# Side-chain substitutions in a minibinder for a MarR family regulator

The chemical problem at this site was to fit one small protein against a mixed surface. The target, a MarR family transcriptional regulator from Haladaptatus, presented helices on which nonpolar side chains lay among acidic and basic ones, along with neighboring strands and loops. A binder had to accommodate these charges while replacing the water around any polar group it covered.

Target sequence: MDEDTVALGVELLSKLEHPELSVAEAVDRIETVTTNPALTRTILDEAEKRGVIERENGIIRPQGGGYLRFESDVVTKEGDFSCRRCGTGISTGYFMKLDAGEHGPFGSSCIRKVTGRE

Starting binder, 93 residues: MEEKRRKFLKEIVKKYNIKNPEDFEILSFKEKIKLAKKYGLDDEAKILEKVMKESRSYKDGKLVPNPAKIRKSSSYKRLSEEFKKDLKKVLKQ

Predicted complex (target, then binder):
């Protein structure tokens, strides 16, 4: 089991600003980190154990107190990227600066959707 | 509900300790296909395979299935909701 991947996934969940997410929506965000179903279960279980999320009746509620500050915690890079979530070609990549590592690239709309900043 | 579908859903409940129909989404698309074929749900497996083939994007120079595109597909949405509806019945016994 890849402990770095789990740490990244749990940290990602701690940064979500949604009041609640369906399981499908939470998995959508985790799939930007890993598509391994064993790791997906581990990320959700660990996040719940740590109190990073609450799970109730198929609803996931992020409980993180840490905010991504887009001014300092998101880095943009110019290049030729594919958005990590939707796969669309982008010239400006948005990366989250997480303690567990840099996570991206995303298009501007996808990073807002993933984090709940729409 | 067909007996094949019931057995398929019971396997998912047992293997993944499913408590809620929405937890169906935790299974990978490949695992859903594998289990559907195992239990003779061939039409459903073909739908899932088609959606995966049609919903691809480049990652590291290779054309691979893209989860966000798959979940956006109307075919996947319809099939997933059917399974969740029947899964609700299996969970009630």
């Amino acid at each position: 089991m890849d402990e770095d991947t789990v740490a990244l996934g749990v940290e990602l969940l701690s940064k979500l600003e949604h009041p609640e997410l369906s399981v499908a929506e939470a998995v959508d965000r985790i799939e930007t980190v890993t598509t391994n179903p064993a790791l997906t279960r581990t990320i959700l279980d660990e996040a719940e154990k740590r109190g990073v999320i609450e799970r109730e009746n198929g609803i996931i509620r992020p409980q993180g107190g840490g905010y991504l500050r887009f001014e300092s915690d998101v880095v943009t890079k110019e290049g030729d990227f594919s958005c990590r979530r939707c796969g669309t070609g982008i010239s400006t990549g948005y990366f989250m600066k997480l303690d567990a590592g840099e996570h991206g690239p995303f298009g501007s709309s996808c990073i807002r959707k993933v984090t709940g900043r729409e | 509900m067909e007996e094949k579908r019931r057995k398929f859903l019971k396997e998912i409940v047992k293997k993944y300790n499913i408590k809620n129909p929405e937890d169906f989404e935790i299974l990978s698309f490949k695992e859903k296909i594998k289990l559907a074929k195992k239990y003779g749900l061939d039409d459903e497996a073909k739908i899932l395979e088609k959606v995966m083939k049609e919903s691809r994007s480049y990652k590291d120079g290779k054309l691979v299935p893209n989860p966000a595109k798959i979940r956006k597909s109307s075919s996947y949405k319809r099939l997933s909701e059917e399974f969740k509806k029947d899964l609700k019945k299996v969970l009630k016994q």

All structures and binding outcomes here were computational estimates, and none was measured. Each substitution was made in the binder and compared with the parent sequence, meaning the best design up to that point.

## 1. E25I

Binder E25, in helix 2, packed against target A24. Predicted binding strength for the E25I variant was far lower than for the parent sequence. No reliable bound arrangement emerged. Isoleucine might seem a natural partner for alanine, but the position may have depended on glutamate's shape or charge.

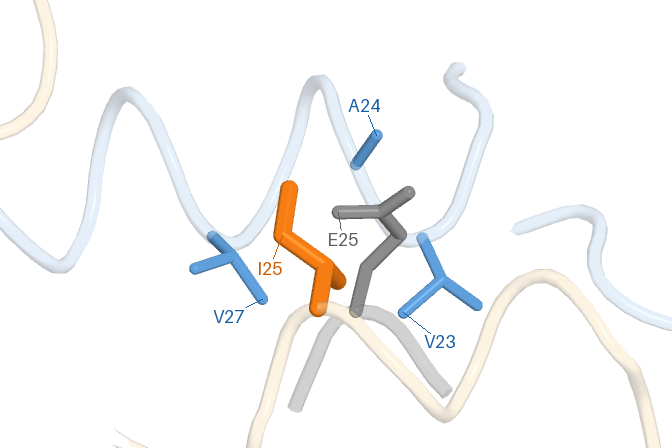
E25I near target V23, A24 and V27, with the old side chain in gray, the new one in orange and target residues in blue. Here and below, any dashes link polar atoms that lie close in one sampled model; the description keeps to bonds found in a majority of the models.

## 2. S28D

Binder S28 sat in a loop against target P37. Introduced into the parent sequence, S28D produced a predicted gain in binding and was carried forward. Aspartate kept the P37 contact, while elsewhere binder R71 gained packing on target V27 and binder Y16 lost it on target R41. With no new partner for the aspartate, the benefit may have come from a small adjustment in how the binder sat.

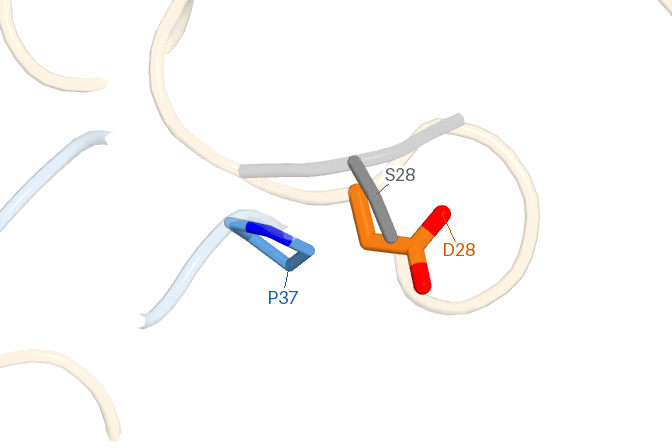
S28D beside target P37.

## 3. K69P

Binder K69, in helix 5, only grazed target C86. In the calculations, K69P appeared to compromise binding severely. The variant could not be placed on the target with confidence. Proline lacks an amide hydrogen and restricts the backbone, so it probably distorted this end of the helix.

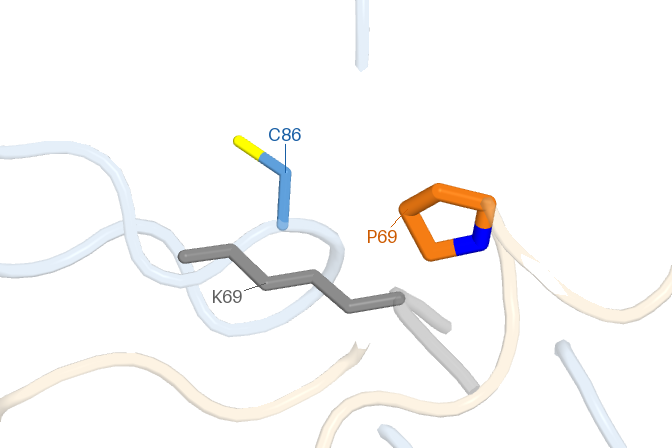
K69P beside target C86.

## 4. N20A

Binder N20, a loop residue, rested on target N57. Predicted binding for N20A was about level with the parent sequence, which was retained. Alanine still touched N57, suggesting that the amide was dispensable. Packing of binder S57 on target G87 and of binder R71 on target V27 disappeared without evident cost.

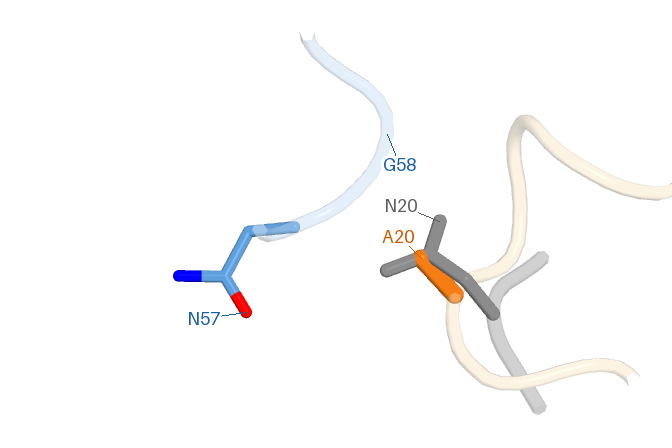
N20A near target N57 and G58.

## 5. K69R

Binder K69 still made only glancing contact with target C86. Placed in the parent sequence, K69R produced a computed gain in binding and was kept alongside S28D. Arginine formed a hydrogen bond to the C86 backbone. Its longer reach and broad guanidinium group likely engaged a carbonyl that lysine had left unused, with no change in charge.

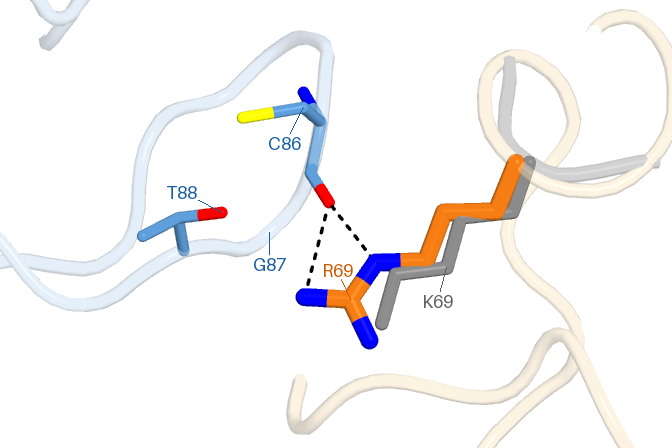
K69R near target C86, G87 and T88.

## 6. A68R

Binder A68, in helix 5, packed against target R85. According to the modelling, A68R weakened binding greatly. The new arginine still touched R85 but brought like charges together, and binder N66 lost its packing on target C86. Crowding was a plausible cause, perhaps compounded by repulsion.

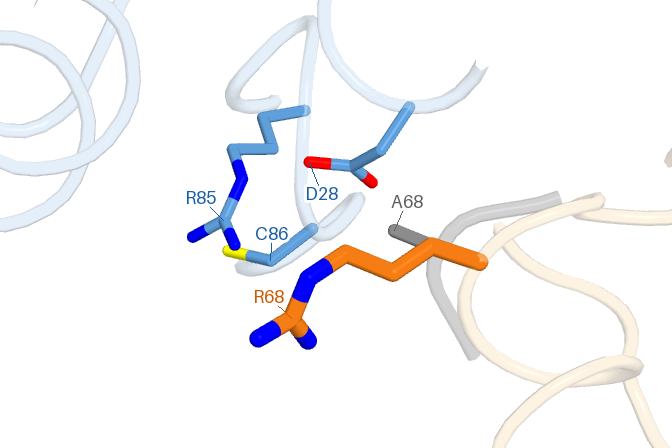
A68R near target D28, R85 and C86.

## 7. A68E

The same methyl contact between binder A68 and target R85 was next exchanged for an acidic side chain. Predicted binding strength for A68E fell far below that of the parent sequence.

Glutamate formed salt bridges with target R85 and K113, but the binder shifted. Binder Y16 and I26 gained contact with target P37, and binder D23 paired with target R41. Meanwhile, binder I26 left target V23, binder S57 left target G87, and binder N66 lost its hydrogen bond to the target R85 backbone. Since both charges fared badly, the original arrangement probably had room for only a small residue here.

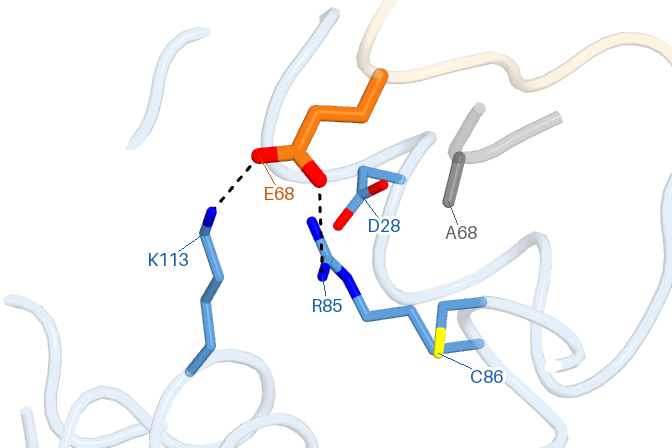
A68E near target D28, R85, C86 and K113.

## 8. E25K

This substitution reversed the charge of binder E25, which lay against target A24. In the parent sequence, E25K produced a large predicted loss in binding. No dependable complex was obtained. Neither a branched nonpolar residue nor a long basic one had replaced glutamate, suggesting that its acidic group mattered, although the A24 contact did not explain why.

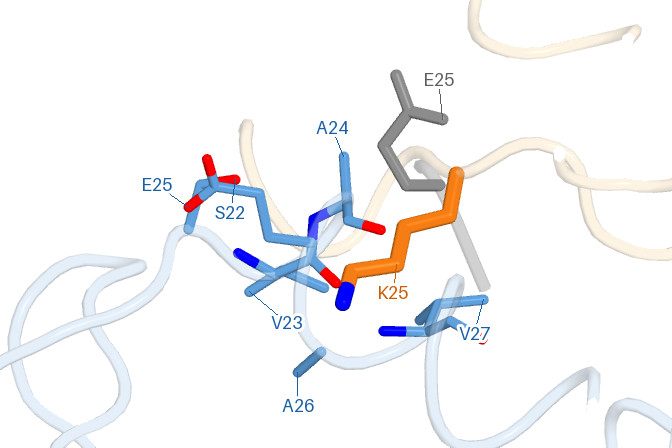
E25K laid onto the earlier design's pose, near target S22 through V27.

## 9. N20L

Binder N20 again began in contact with target N57. By computation, N20L appeared to weaken binding. Leucine preserved the contact, so the loss had no obvious structural source. Given that alanine was tolerated, a bulkier hydrophobic group may have suited this polar loop poorly.

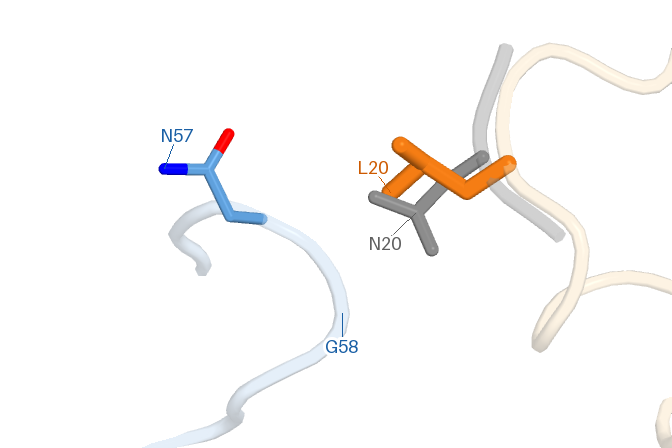
N20L near target N57 and G58.

## 10. L27I

Binder L27, in the loop after helix 2, brushed target R41. Modelled binding strength for L27I was lower than for the parent sequence. Isoleucine made no consistent target contact. Moving the branch closer to the backbone may have disturbed the loop or its packing within the binder.

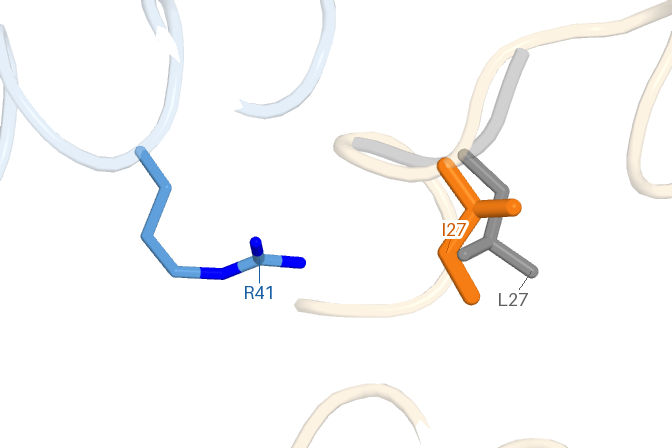
L27I beside target R41.

## 11. E22M

Binder E22, in helix 2, packed on target V23 and G58. Introducing E22M into the parent sequence caused a steep drop in predicted binding. Methionine touched the same residues, so the contacts left the result unexplained. The carboxylate may have supplied favorable electrostatics or hydration that a nonpolar chain could not.

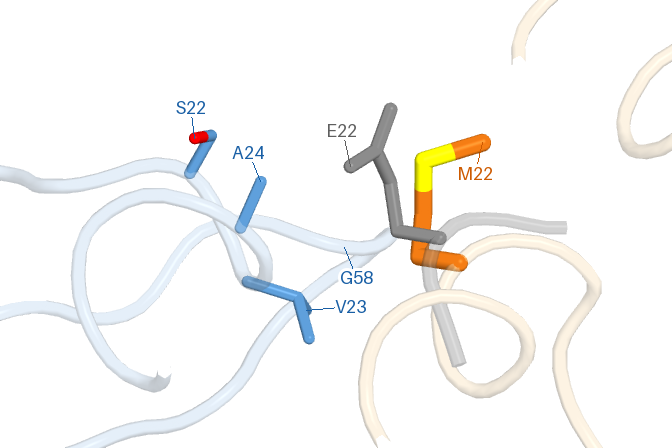
E22M near target S22, V23, A24 and G58.

## 12. L27Q

Binder L27, with its light touch on target R41, was changed to a polar residue. The calculations indicated that L27Q compromised binding. Glutamine merely skimmed target P37. Together with the isoleucine result, this suggested that leucine's particular shape helped support the loop.

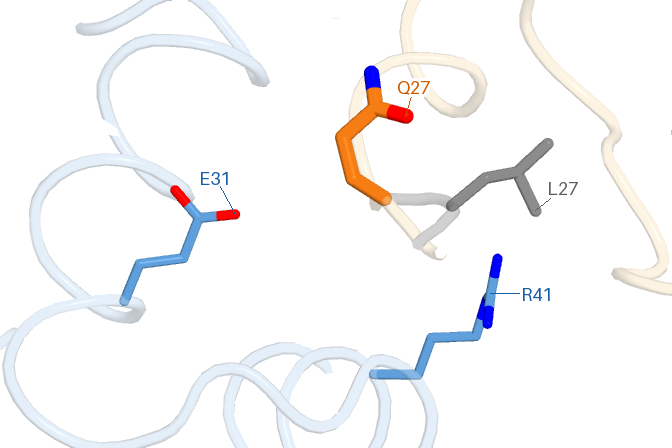
L27Q near target E31 and R41.

## 13. R71G

Binder R71, in helix 5, packed on target V27 and formed a salt bridge with target E31. Expected binding strength for R71G was much lower than for the parent sequence. The model found no convincing bound position. Glycine removed the side chain responsible for both interactions and may also have loosened the helix.

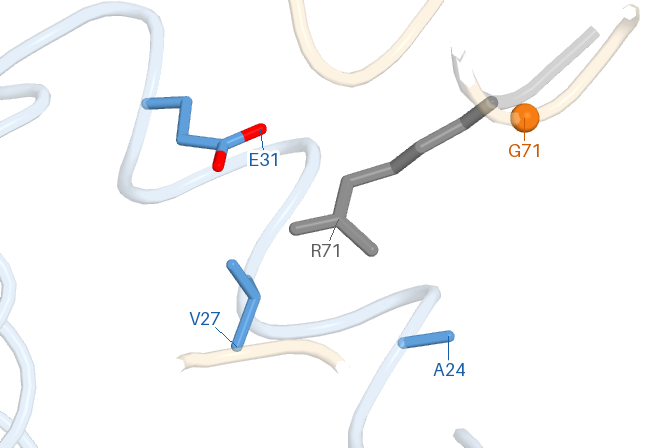
R71G laid onto the earlier design's pose, near target A24, V27 and E31.

## 14. R71K

This substitution kept the positive charge of binder R71, the partner of target V27 and E31. Made in the parent sequence, R71K produced a predicted loss in binding, though a smaller one than R71G. Lysine retained the E31 salt bridge but not the V27 packing, and binder I26 lost contact with target R41. Charge apparently supplied part of arginine's value, with its shape contributing the rest.

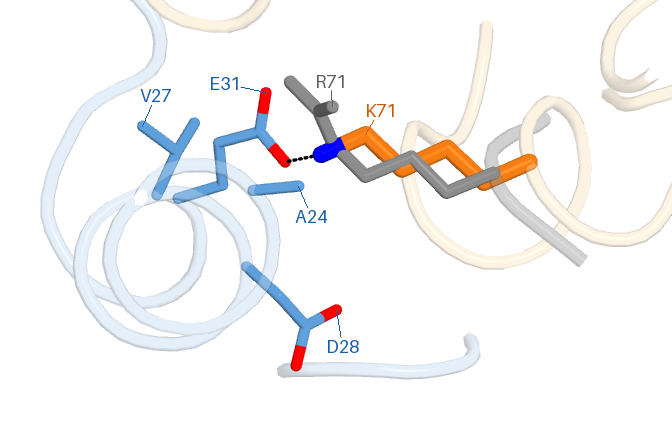
R71K near target A24, V27, D28 and E31.

## 15. N66Q

Binder N66, in the loop before helix 5, hydrogen-bonded to the backbone of target R85 and packed on target C86. As modelled, N66Q appeared to reduce binding. Glutamine touched target C86 and G87, and binder R71 gained contact with target D28, but the hydrogen bond was gone. The extra methylene probably carried the amide past its backbone partner.

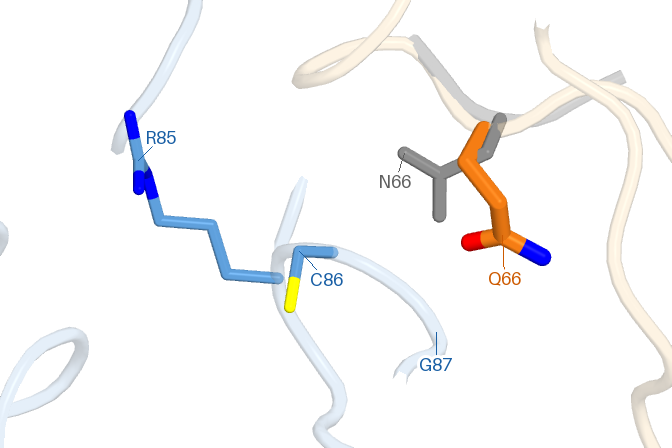
N66Q near target R85, C86 and G87.

## 16. P67D

Binder P67, at the start of helix 5, packed against target E31. Predicted binding for P67D was far weaker than for the parent sequence. No trustworthy docking arrangement remained. Aspartate would have put a negative charge near E31 while removing a ring that likely held the helix start in shape.

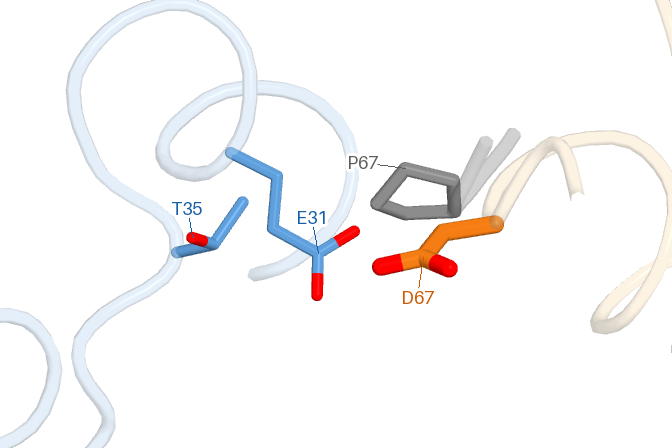
P67D near target E31 and T35.

## 17. A68P

Binder A68, lying against target R85, was replaced with another compact residue. Built into the parent sequence, A68P produced a large computed loss in binding. Its placement on the target was uncertain. The proline ring may have crowded the same tight space or strained the backbone after binder P67. All the replacements tried here were consistent with a close fit around alanine.

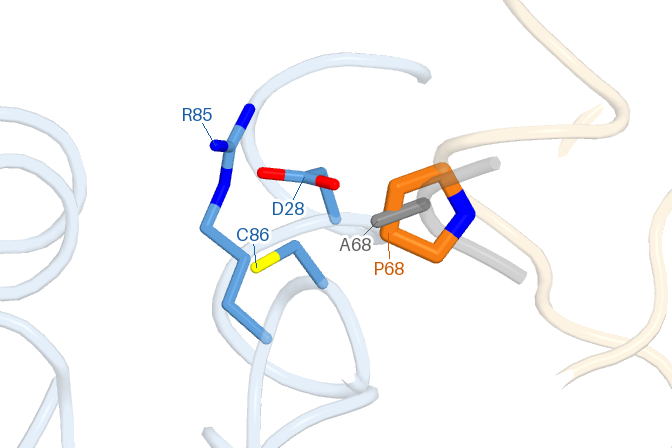
A68P near target D28, R85 and C86.

## 18. S57G

Binder S57, in strand 1, packed on target G87. In the predictions, S57G appeared to boost binding, and it joined S28D and K69R in the parent sequence. Glycine itself only lightly touched target C86 and G87, but neighboring binder Y58 gained a backbone-to-backbone hydrogen bond with G87. Removing the side chain probably let the strand approach or turn enough for the main chains to pair.

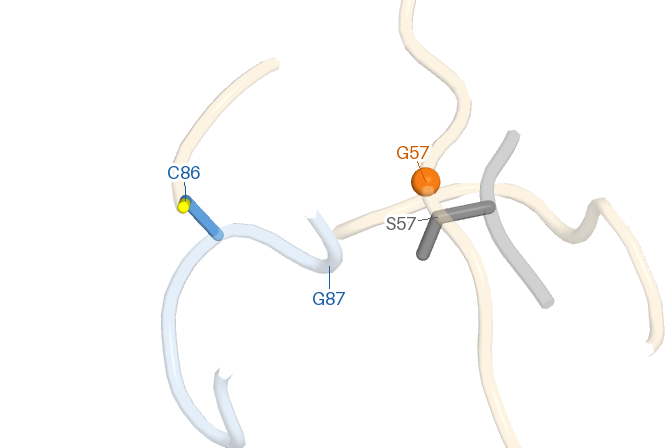
S57G near target C86 and G87.

## 19. I26V

Binder I26, in helix 2, now packed on target T40, R41 and L44. Computed binding strength for I26V was lower than for the parent sequence. Valine kept T40 and R41 but no longer reached L44. Being one carbon shorter, it likely left this hydrophobic contact unfilled.

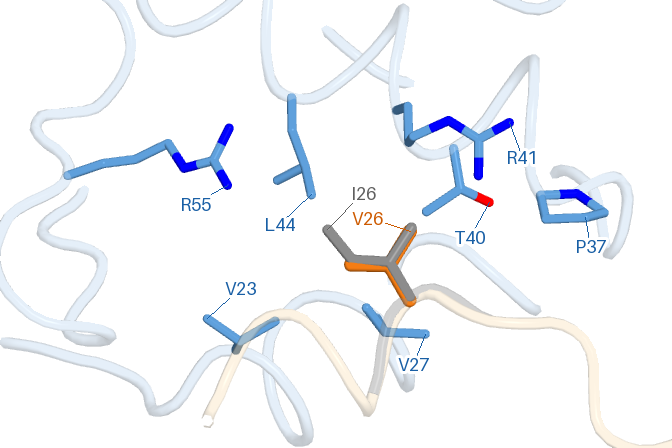
I26V near target V23, V27, P37, T40, R41, L44 and R55.

## The resulting design

The best design overall was S28D/S57G/K69R. It was predicted to bind far better than the starting binder, with a confidently modelled interface. In that model, binder R69 hydrogen-bonded to target T88 as well as the C86 backbone, and binder Y16 again packed on target R41.

Final binder: MEEKRRKFLKEIVKKYNIKNPEDFEILDFKEKIKLAKKYGLDDEAKILEKVMKESRGYKDGKLVPNPARIRKSSSYKRLSEEFKKDLKKVLKQ

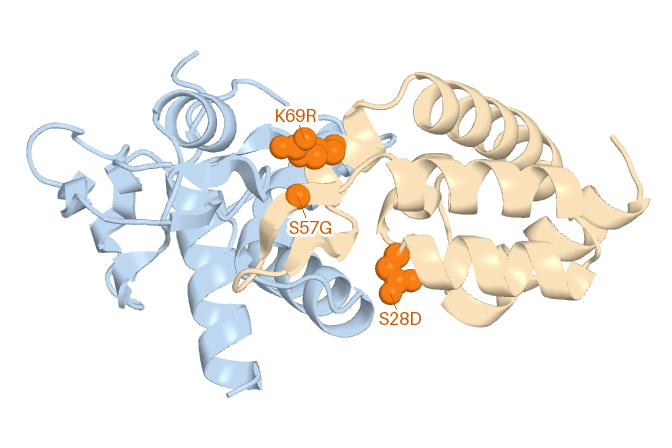
The whole final complex, with the target in pale blue, the binder in pale orange and side chains that differ from the start as orange spheres.

## What the target favored

Along the target's helices, the predictions favored binder I26 for its reach to target L44, and binder R71 for combining a salt bridge to target E31 with packing on target V27. Binder P67 was preferred to an acid beside E31. Glutamates at binder positions 22 and 25, aspartate at 28 and leucine at 27 were also favored, for reasons the contacts did not settle. Binder D23 paired with target R55 but was never varied.

Along target R85 to T88, the predictions favored close access to the backbone. This meant asparagine at binder position 66, arginine at 69, alanine at 68, and glycine at 57 to let binder Y58 pair with target G87.

The changes to avoid, on these predictions, were long charged side chains at binder position 68, proline at 68 or 69, removal of the acids at 22 and 25, a bulky hydrophobe at 20, and shorter residues at 26 or 71. Even a new salt bridge was unfavorable overall when it came with a shift that broke existing contacts.